Scientist: This site on a putative esterase from Clostridium saccharobutylicum mixes greasy side chains with charged ones. How does a binder cover the first kind without stranding the second away from water? Our starting point is a 76-residue minibinder.

The target sequence is: MSIVCIGDSLTFGYGVKESDNWGSILSTKIKENLINKGIPGNTTTEMKERFIEDVVNHKPCKVLIMGGTNDVFLNFRIDDILNNINTMVQMCEINNIIPIILTPLPVKDNIQVKTWFEDMDYKKVNKSLAELSSFLINYGEEKNIKCIDLGALLLEEGKIID

The starting binder is: MFSASEIIAEVLLIILLADDSDPEEFADAIEDLERNGNSDDVAAVIRIAYKAVDKDNPEYKEYFKELYEEYRERAR

Co-folded model of the target and the binder:
């Protein structure tokens, strides 16, 4: 049995050693074959467009879906992000795949982020990401889809912001 | 001390095992977590996983409650 992780740079593990990204670490600890389908820079539109090839065709038992950060960077509407997530969830339902939604983590104001997005207002971006996360949680509750508010829970423990 | 990636991986491992695995696999994962992490990191992982499961898998709520209470007291 396999689990697919679909997402963007954080799912891909951009900027860290391959062995140090969370997907690689998780893969050493589970019995399932973990398939990483993170693509740096992807929006939820791009994730949706490749969902059959990268997720459905692998016939996983579960898919971890984490996206929306690049959509927010590009000022896409939250309604459009939710529609893309809903389409991916519907593909899961049709194909007997259990979707798990992971909310996006807040972005850090560091040198590497400023190199890619000069003069980025990270506070405004993080406010939009928190708003998106709130809508994703409500979506998961309404549809009975597991949604893990990973960013908020990690912040509560003070474990990831440094 | 765990990195952010290690904490995320451990949390997701526990959530996934709580859904689909037998109690022996879950217990083994907790033992490995305790062996590899310091007491602050282990407590944080357990607290995060418990809150995540509490929202999404009520069948396992009591299963995690004992772990959460144990590690909440240890971290004080």
């Amino acid at each position: 049995m396999s689990i697919v992780c679909i997402g963007d740079s954080l799912t891909f593990g951009y900027g860290v050693k391959e062995s140090d990204n969370w997907g690689s670490i998780l893969s050493t600890k589970i019995k399932e074959n973990l398939i990483n389908k993170g693509i740096p820079g992807n929006t939820t539109t791009e994730m949706k467009e490749r969902f059959i090839e990268d997720v459905v065709n692998h016939k996983p038992c579960k898919v971890l879906i984490m996206g929306g950060t690049n959509d927010v960077f590009l000022n896409f509407r939250i309604d459009d992000i939710l529609n893309n997530i809903n389409t991916m969830v519907q593909m899961c339902e049709i194909n007997n795949i259990i979707p798990i939604i992971l909310t996006p983590l807040p972005v850090k104001d560091n040198i590497q982020v400023k190199t890619w997005f000069e003069d980025m207002d990270y506070k405004k971006v993080n406010k939009s990401l928190a708003e998106l996360s709130s809508f994703l949680i409500n979506y998961g509750e309404e549809k009975n889809i597991k949604c893990i508010d990973l960013g908020a829970l990690l912040l509560e423990e003070g474990k990831i912001i440094d | 001390m765990f990195s952010a990636s290690e904490i995320i991986a451990e949390v997701l491992l526990i959530i996934l095992l709580a859904d689909d695995s037998d109690p022996e696999e879950f217990a083994d994962a907790i033992e490995d977590l305790e062996r590899n992490g310091n007491s602050d990191d282990v407590a944080a992982v357990i607290r995060i996983a418990y809150k995540a499961v509490d929202k999404d898998n009520p069948e396992y709520k009591e299963y995690f409650k004992e772990l959460y209470e144990e590690y909440r007291e240890r971290a004080r």

Colleague: Every structure and binding outcome here comes from computation, not measurement. Initially, the binder's first helix lies against target Trp22, Ile25, Leu26 and Ile148, while its third helix meets target Leu153, Leu154 and Glu157.

Scientist: Can the binder mutations p.Glu6Tyr and p.Glu25Ser be regarded as beneficial?

Colleague: No, they are predicted to be inconsequential. In the first helix, Tyr6 rests against target Ile25 and hydrogen-bonds to target Lys29, where glutamate made little contact. In the second, Ser25 gives up a salt bridge to target Lys31. Gain and loss may cancel, and the start remains the running best.

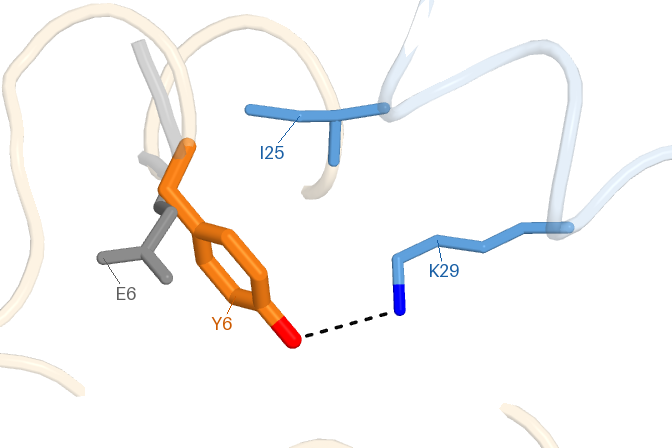
Binder p.Glu6Tyr, with the old side chain gray, the new one orange, and target Ile25 and Lys29 blue. In every panel, a dashed line is a polar contact in that particular model; the text goes by what most predictions agree on, which may be fewer bonds.

Scientist: If we introduce p.Leu16Gln, should we expect improvement?

Colleague: No, expect no meaningful change. This first-helix position trades packing against target Ile3 for a hydrogen bond to target Glu32. The binder shifts, gaining a bond from its Ala52 backbone to target Lys146 but losing packing elsewhere. The mutation is not kept.

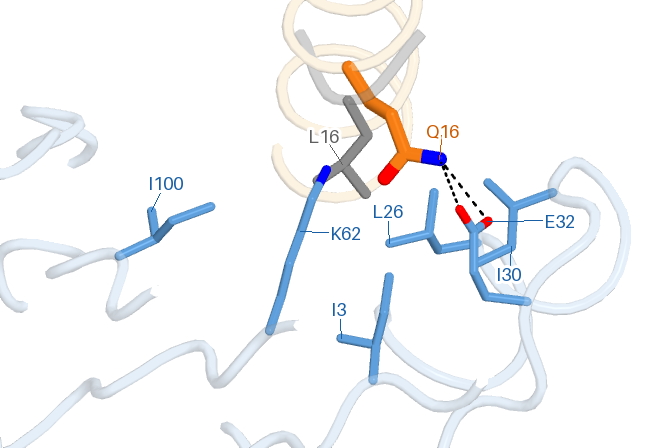
Binder p.Leu16Gln near target Ile3, Glu32 and Lys62.

Scientist: Do p.Asp41Trp and p.Ile48Phe reduce affinity?

Colleague: Yes, predicted affinity falls sharply. Both sit in the third helix. Trp41 forfeits a salt bridge to target Lys159 and finds no lasting partner. Binder Phe48 keeps target Leu153 and reaches Ala152, but leaves Leu154 and Glu157. The bulky rings may seat this helix poorly, though neither can be blamed alone.

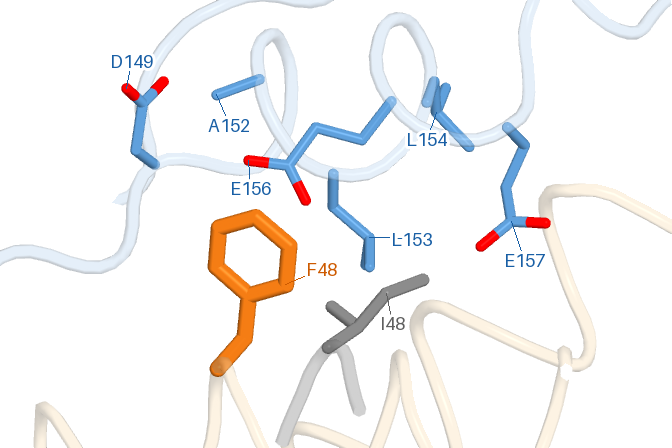
Binder p.Ile48Phe with target Ala152, Leu153, Leu154 and Glu157.

Scientist: Is the combination of p.Ala9Ile, p.Leu12Asp, p.Ile15Tyr and p.Ala52Asp beneficial?

Colleague: No, it is predicted to be severely detrimental, and the binder cannot be placed reliably. In the starting design, binder Ala9, Leu12 and Ile15 face hydrophobic surface, with Leu12 against target Trp22, Leu26 and Leu102, while binder Ala52 grazes target Ile148 and Leu153. Burying aspartate is plausibly costly, and the larger side chains may add crowding.

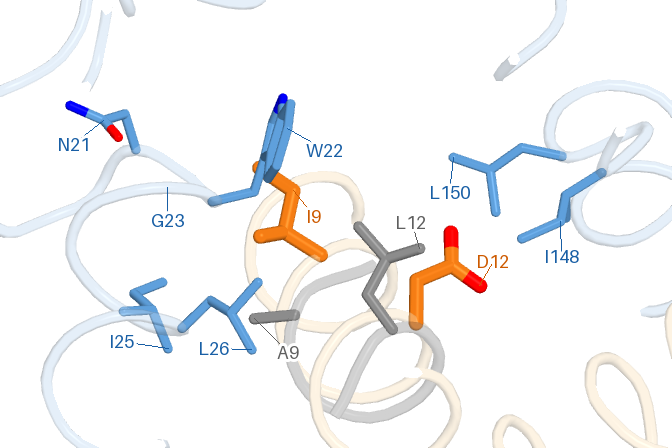
Binder p.Leu12Asp and p.Ala9Ile laid onto the earlier design's pose, beside target Trp22, Ile25 and Leu26.

Scientist: Should p.Ile8Ala alone improve the binder?

Colleague: No, expect a decline. This first-helix isoleucine touches target Trp22 and Leu154, whereas alanine reaches only Trp22. A methyl group probably covers too little of that greasy surface. The start is still the running best.

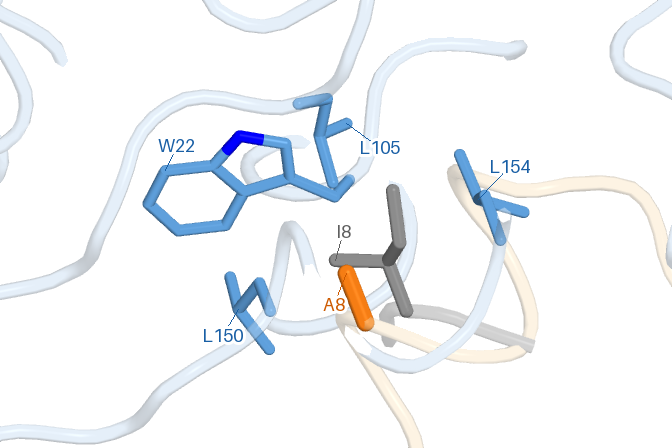
Binder p.Ile8Ala among target Trp22, Leu105, Leu150 and Leu154.

Scientist: Do p.Ile15Val, p.Leu16Gln, p.Asp40Lys and p.Ile48Val together reduce affinity?

Colleague: No, predicted affinity increases, and this variant becomes the running best. Binder Val15 keeps target Ile148 and adds Lys146. Binder Val48 settles against target Ala152 and Leu153, leaving Leu154 and Glu157, while binder Lys40 has no stable partner. The bonds from binder Gln16 to target Glu32 and from binder Ala52 to target Lys146 appear again. Since p.Leu16Gln alone was neutral, the gain seems to need something from its companions.

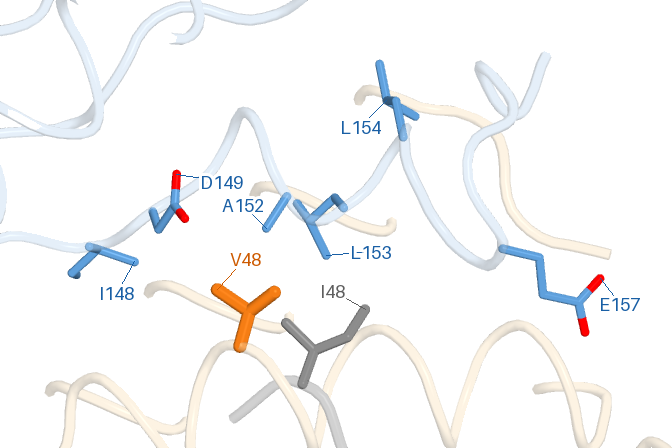
Binder p.Ile48Val beside target Ala152, Leu153, Leu154 and Glu157.

Scientist: Can p.Phe64Leu be considered helpful for engaging the target?

Colleague: Yes, it is predicted to help, and it is carried forward. Neither side chain at this fourth-helix position makes sustained contact with the target. Binder Gln16 gains a hydrogen bond to target Lys62, so altered packing within the binder may be responsible, but the contacts offer no direct explanation.

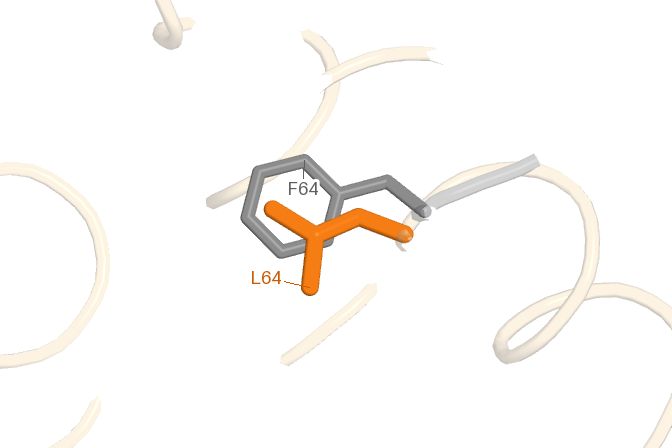
Binder p.Phe64Leu, with no target residue close enough to be drawn.

Scientist: Would p.Val11Ile with p.Asp19Ala improve on that?

Colleague: No, expect a large decline. On the first helix, Ile11 reaches target Leu153, where valine only brushed target Ile148 and Leu150. Binder Ala19 loses the salt bridge to target Lys146, and binder Val15 also slips off that lysine. Either the lost charge pair or the extra bulk could be responsible.

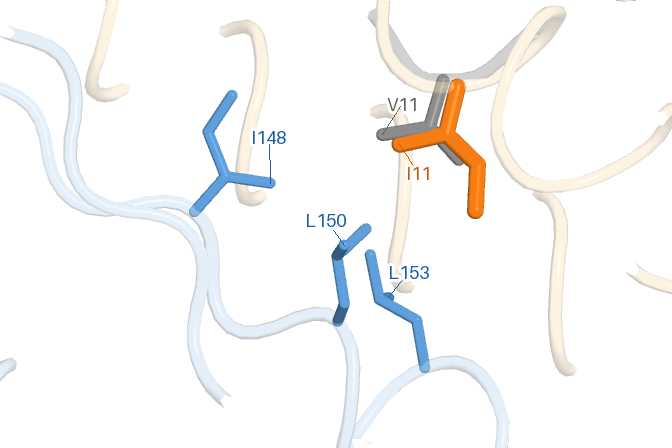
Binder p.Val11Ile with target Ile148, Leu150 and Leu153.

Scientist: Do p.Ser5Asn and p.Ile7Met weaken binding?

Colleague: No, modelled affinity rises, giving a new running best. Early in the first helix, Asn5 hydrogen-bonds to the backbone of target Trp22, where serine bonded to that of target Asp20. Binder Met7 keeps target Leu153 but releases Ile160. Binder Ile8 gains contact with target Leu10, and binder Ala9 with target Trp22, suggesting that the pair seats the helix more snugly.

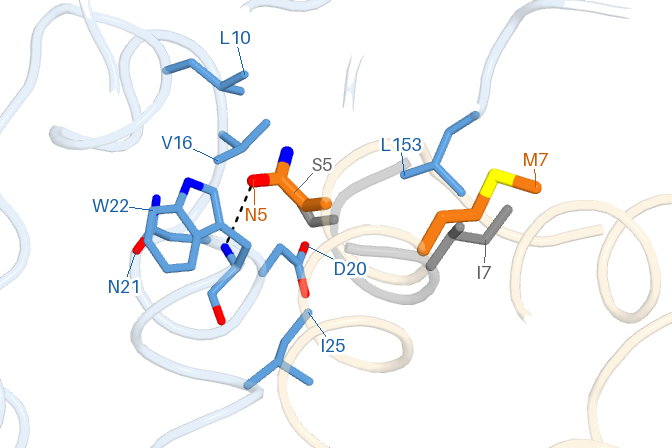
Binder p.Ser5Asn and p.Ile7Met with target Asp20, Asn21, Trp22 and Leu153.

Scientist: Are p.Met7Gln, p.Leu13Gln, p.Val15Ile and p.Asp54Leu beneficial together?

Colleague: No, they are predicted to be detrimental. Binder Gln7 and Ile15 keep the same partners, and the loop's Leu54 gains packing against target Lys146. However, binder Gln13 loses target Leu26, and binder Ala9 and Val11 lose target Trp22 and Leu150, respectively. The first helix may fit less closely, but no single cause is isolated.

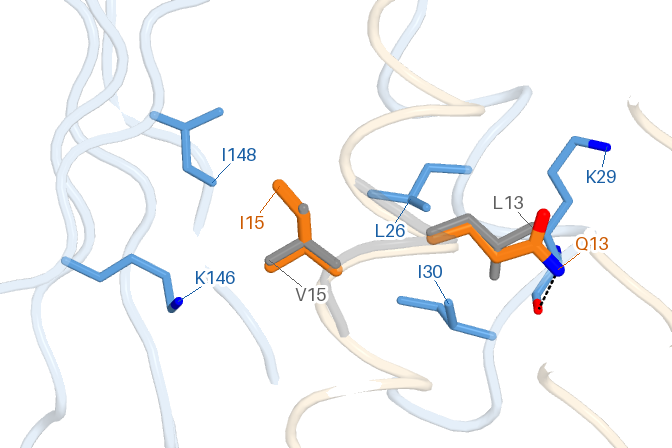
Binder p.Leu13Gln and p.Val15Ile with target Leu26, Lys29, Lys146 and Ile148.

Scientist: If we pair p.Met7Gln with p.Glu10Gln, should the binder improve?

Colleague: No, expect little change, so the running best stands. Binder Gln7 still lies against target Leu153, while binder Gln10 gives up the salt bridge to target Lys29. Neither methionine nor that charge pair appears essential on this helix.

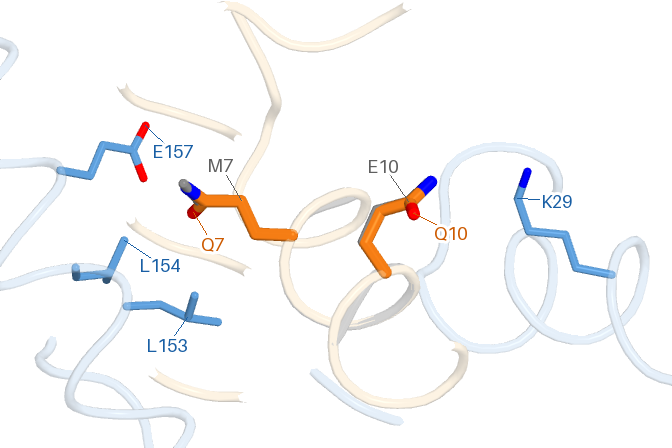
Binder p.Met7Gln and p.Glu10Gln near target Lys29 and Leu153.

Scientist: Do p.Ile8Tyr and p.Arg47Ile lower affinity?

Colleague: Yes, computed affinity decreases. Binder Tyr8 exchanges target Leu150 for Leu153 and Leu154, and binder Leu12 loses target Leu102. In the third helix, Ile47 cannot replace arginine's hydrogen bonds to the backbone of target Ala152 and Leu155. An oversized ring, the missing bonds or both may explain it.

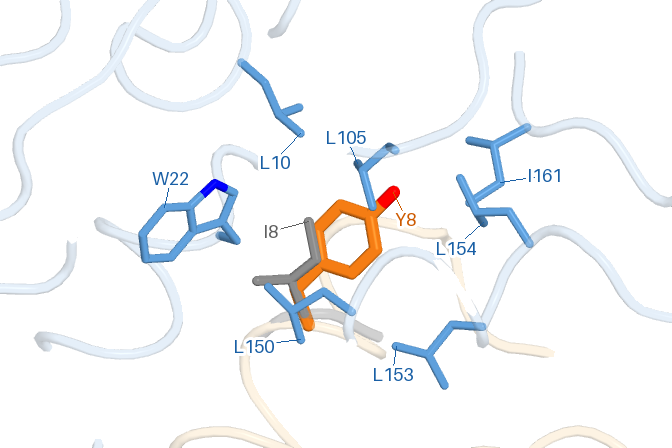
Binder p.Ile8Tyr among target Leu10, Trp22, Leu105, Leu150 and Leu153.

Scientist: Can p.Gln16Asn, p.Glu25Gln, p.Ala52Met and p.Asp54Asn be regarded as beneficial?

Colleague: No, the prediction is that they do harm. Binder Asn16 still bonds to target Glu32 and Lys62, and binder Gln25 loses only a glancing touch on target Lys31. Binder Met52 adds packing against target Lys146 and Cys147, and binder Asn54 bonds to that lysine. Yet binder Ile8 loses target Leu10 and Leu105, and binder Val11 loses target Leu150. The local gains may come at the expense of hydrophobic fit.

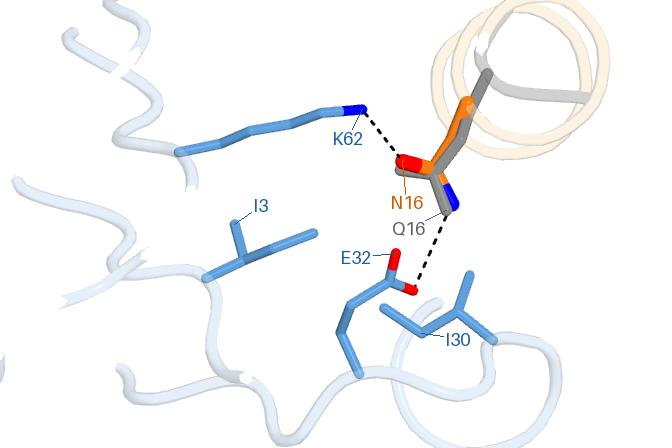
Binder p.Gln16Asn with target Ile3, Ile30, Glu32 and Lys62.

Scientist: Should we expect improvement from p.Pro23Asp and p.Asn57Ser?

Colleague: No, expect much the same result. These binder positions, in the second helix and a loop, have no persistent contact with the target before or after, which probably explains it. Neither mutation is kept.

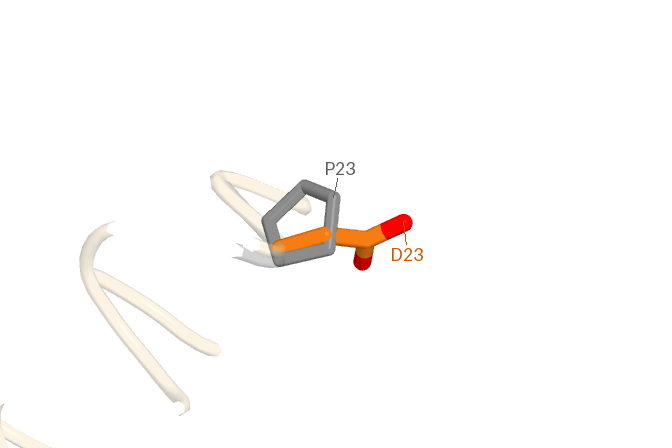
Binder p.Pro23Asp, with no target residue near enough to show.

Scientist: Do p.Leu13Asp and p.Ser39Asp reduce affinity?

Colleague: No, predicted affinity seems steady, and the running best is unchanged. Binder Asp13 loses target Leu26 but stays against Lys29, and binder Ala9 loses target Trp22. Position 39, in the third helix, remains without a partner. The neighbouring target lysine may make an acid tolerable at position 13.

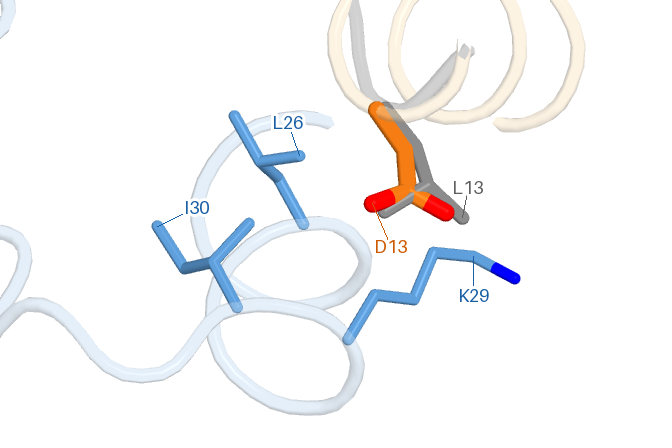
Binder p.Leu13Asp beside target Leu26, Lys29 and Ile30.

Scientist: Are p.Glu6Arg and p.Glu25Arg good for engagement?

Colleague: No, they are computed to be inconsequential and are not retained. Where the glutamates hardly reached the target, binder Arg6 meets target Ile25 and binder Arg25 meets target Lys31. Repulsion from target Lys29 and Lys31 may offset that packing.

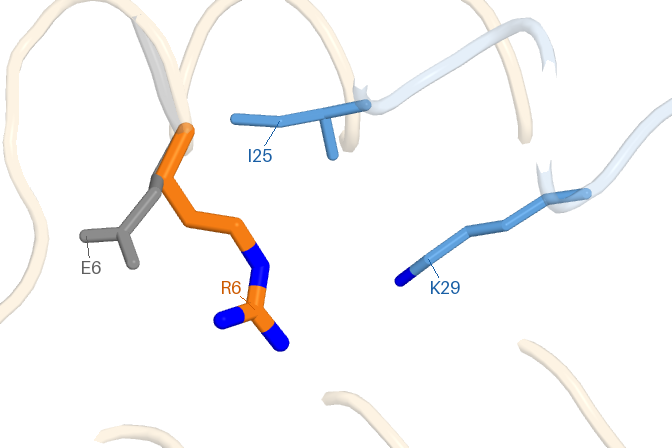
Binder p.Glu6Arg near target Ile25 and Lys29.

Scientist: Which design is best overall?

Colleague: The one carrying p.Ser5Asn, p.Ile7Met, p.Ile15Val, p.Leu16Gln, p.Asp40Lys, p.Ile48Val and p.Phe64Leu. It is predicted to be far better than the start, with a confidently modelled interface.

Its sequence is: MFSANEMIAEVLLIVQLADDSDPEEFADAIEDLERNGNSKDVAAVIRVAYKAVDKDNPEYKEYLKELYEEYRERAR

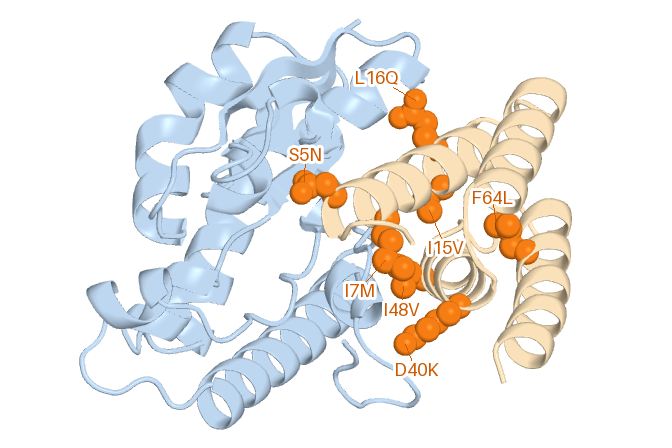
The final complex, with the target pale blue, the binder pale orange and side chains that differ from the start as orange spheres.

Scientist: So what does this target want from a binder?

Colleague: The predictions favor a closely fitted hydrophobic face on the first helix. Binder Ile8, Ala9 and Leu12 cover target Trp22 and nearby leucines, while valines at binder positions 11, 15 and 48 cover target Ile148, Leu150 and Leu153.

Around that face, they favor polar groups with partners: binder Asn5 with the backbone of target Trp22, binder Gln16 with target Glu32 and Lys62, binder Asp19 and the Ala52 backbone with target Lys146, and binder Arg47 with the backbone of target Ala152 and Leu155. Away from the interface, leucine is preferred to phenylalanine at binder position 64. Binder positions 6, 7, 10, 13 and 25 appear more forgiving.

The predictions argue against shrinking binder Ile8 to alanine. Less certainly, because these mutations came in groups, they discourage aromatic rings at binder positions 8, 15 and 48, a charge at 12, and removing the binder's Asp19 or Arg47.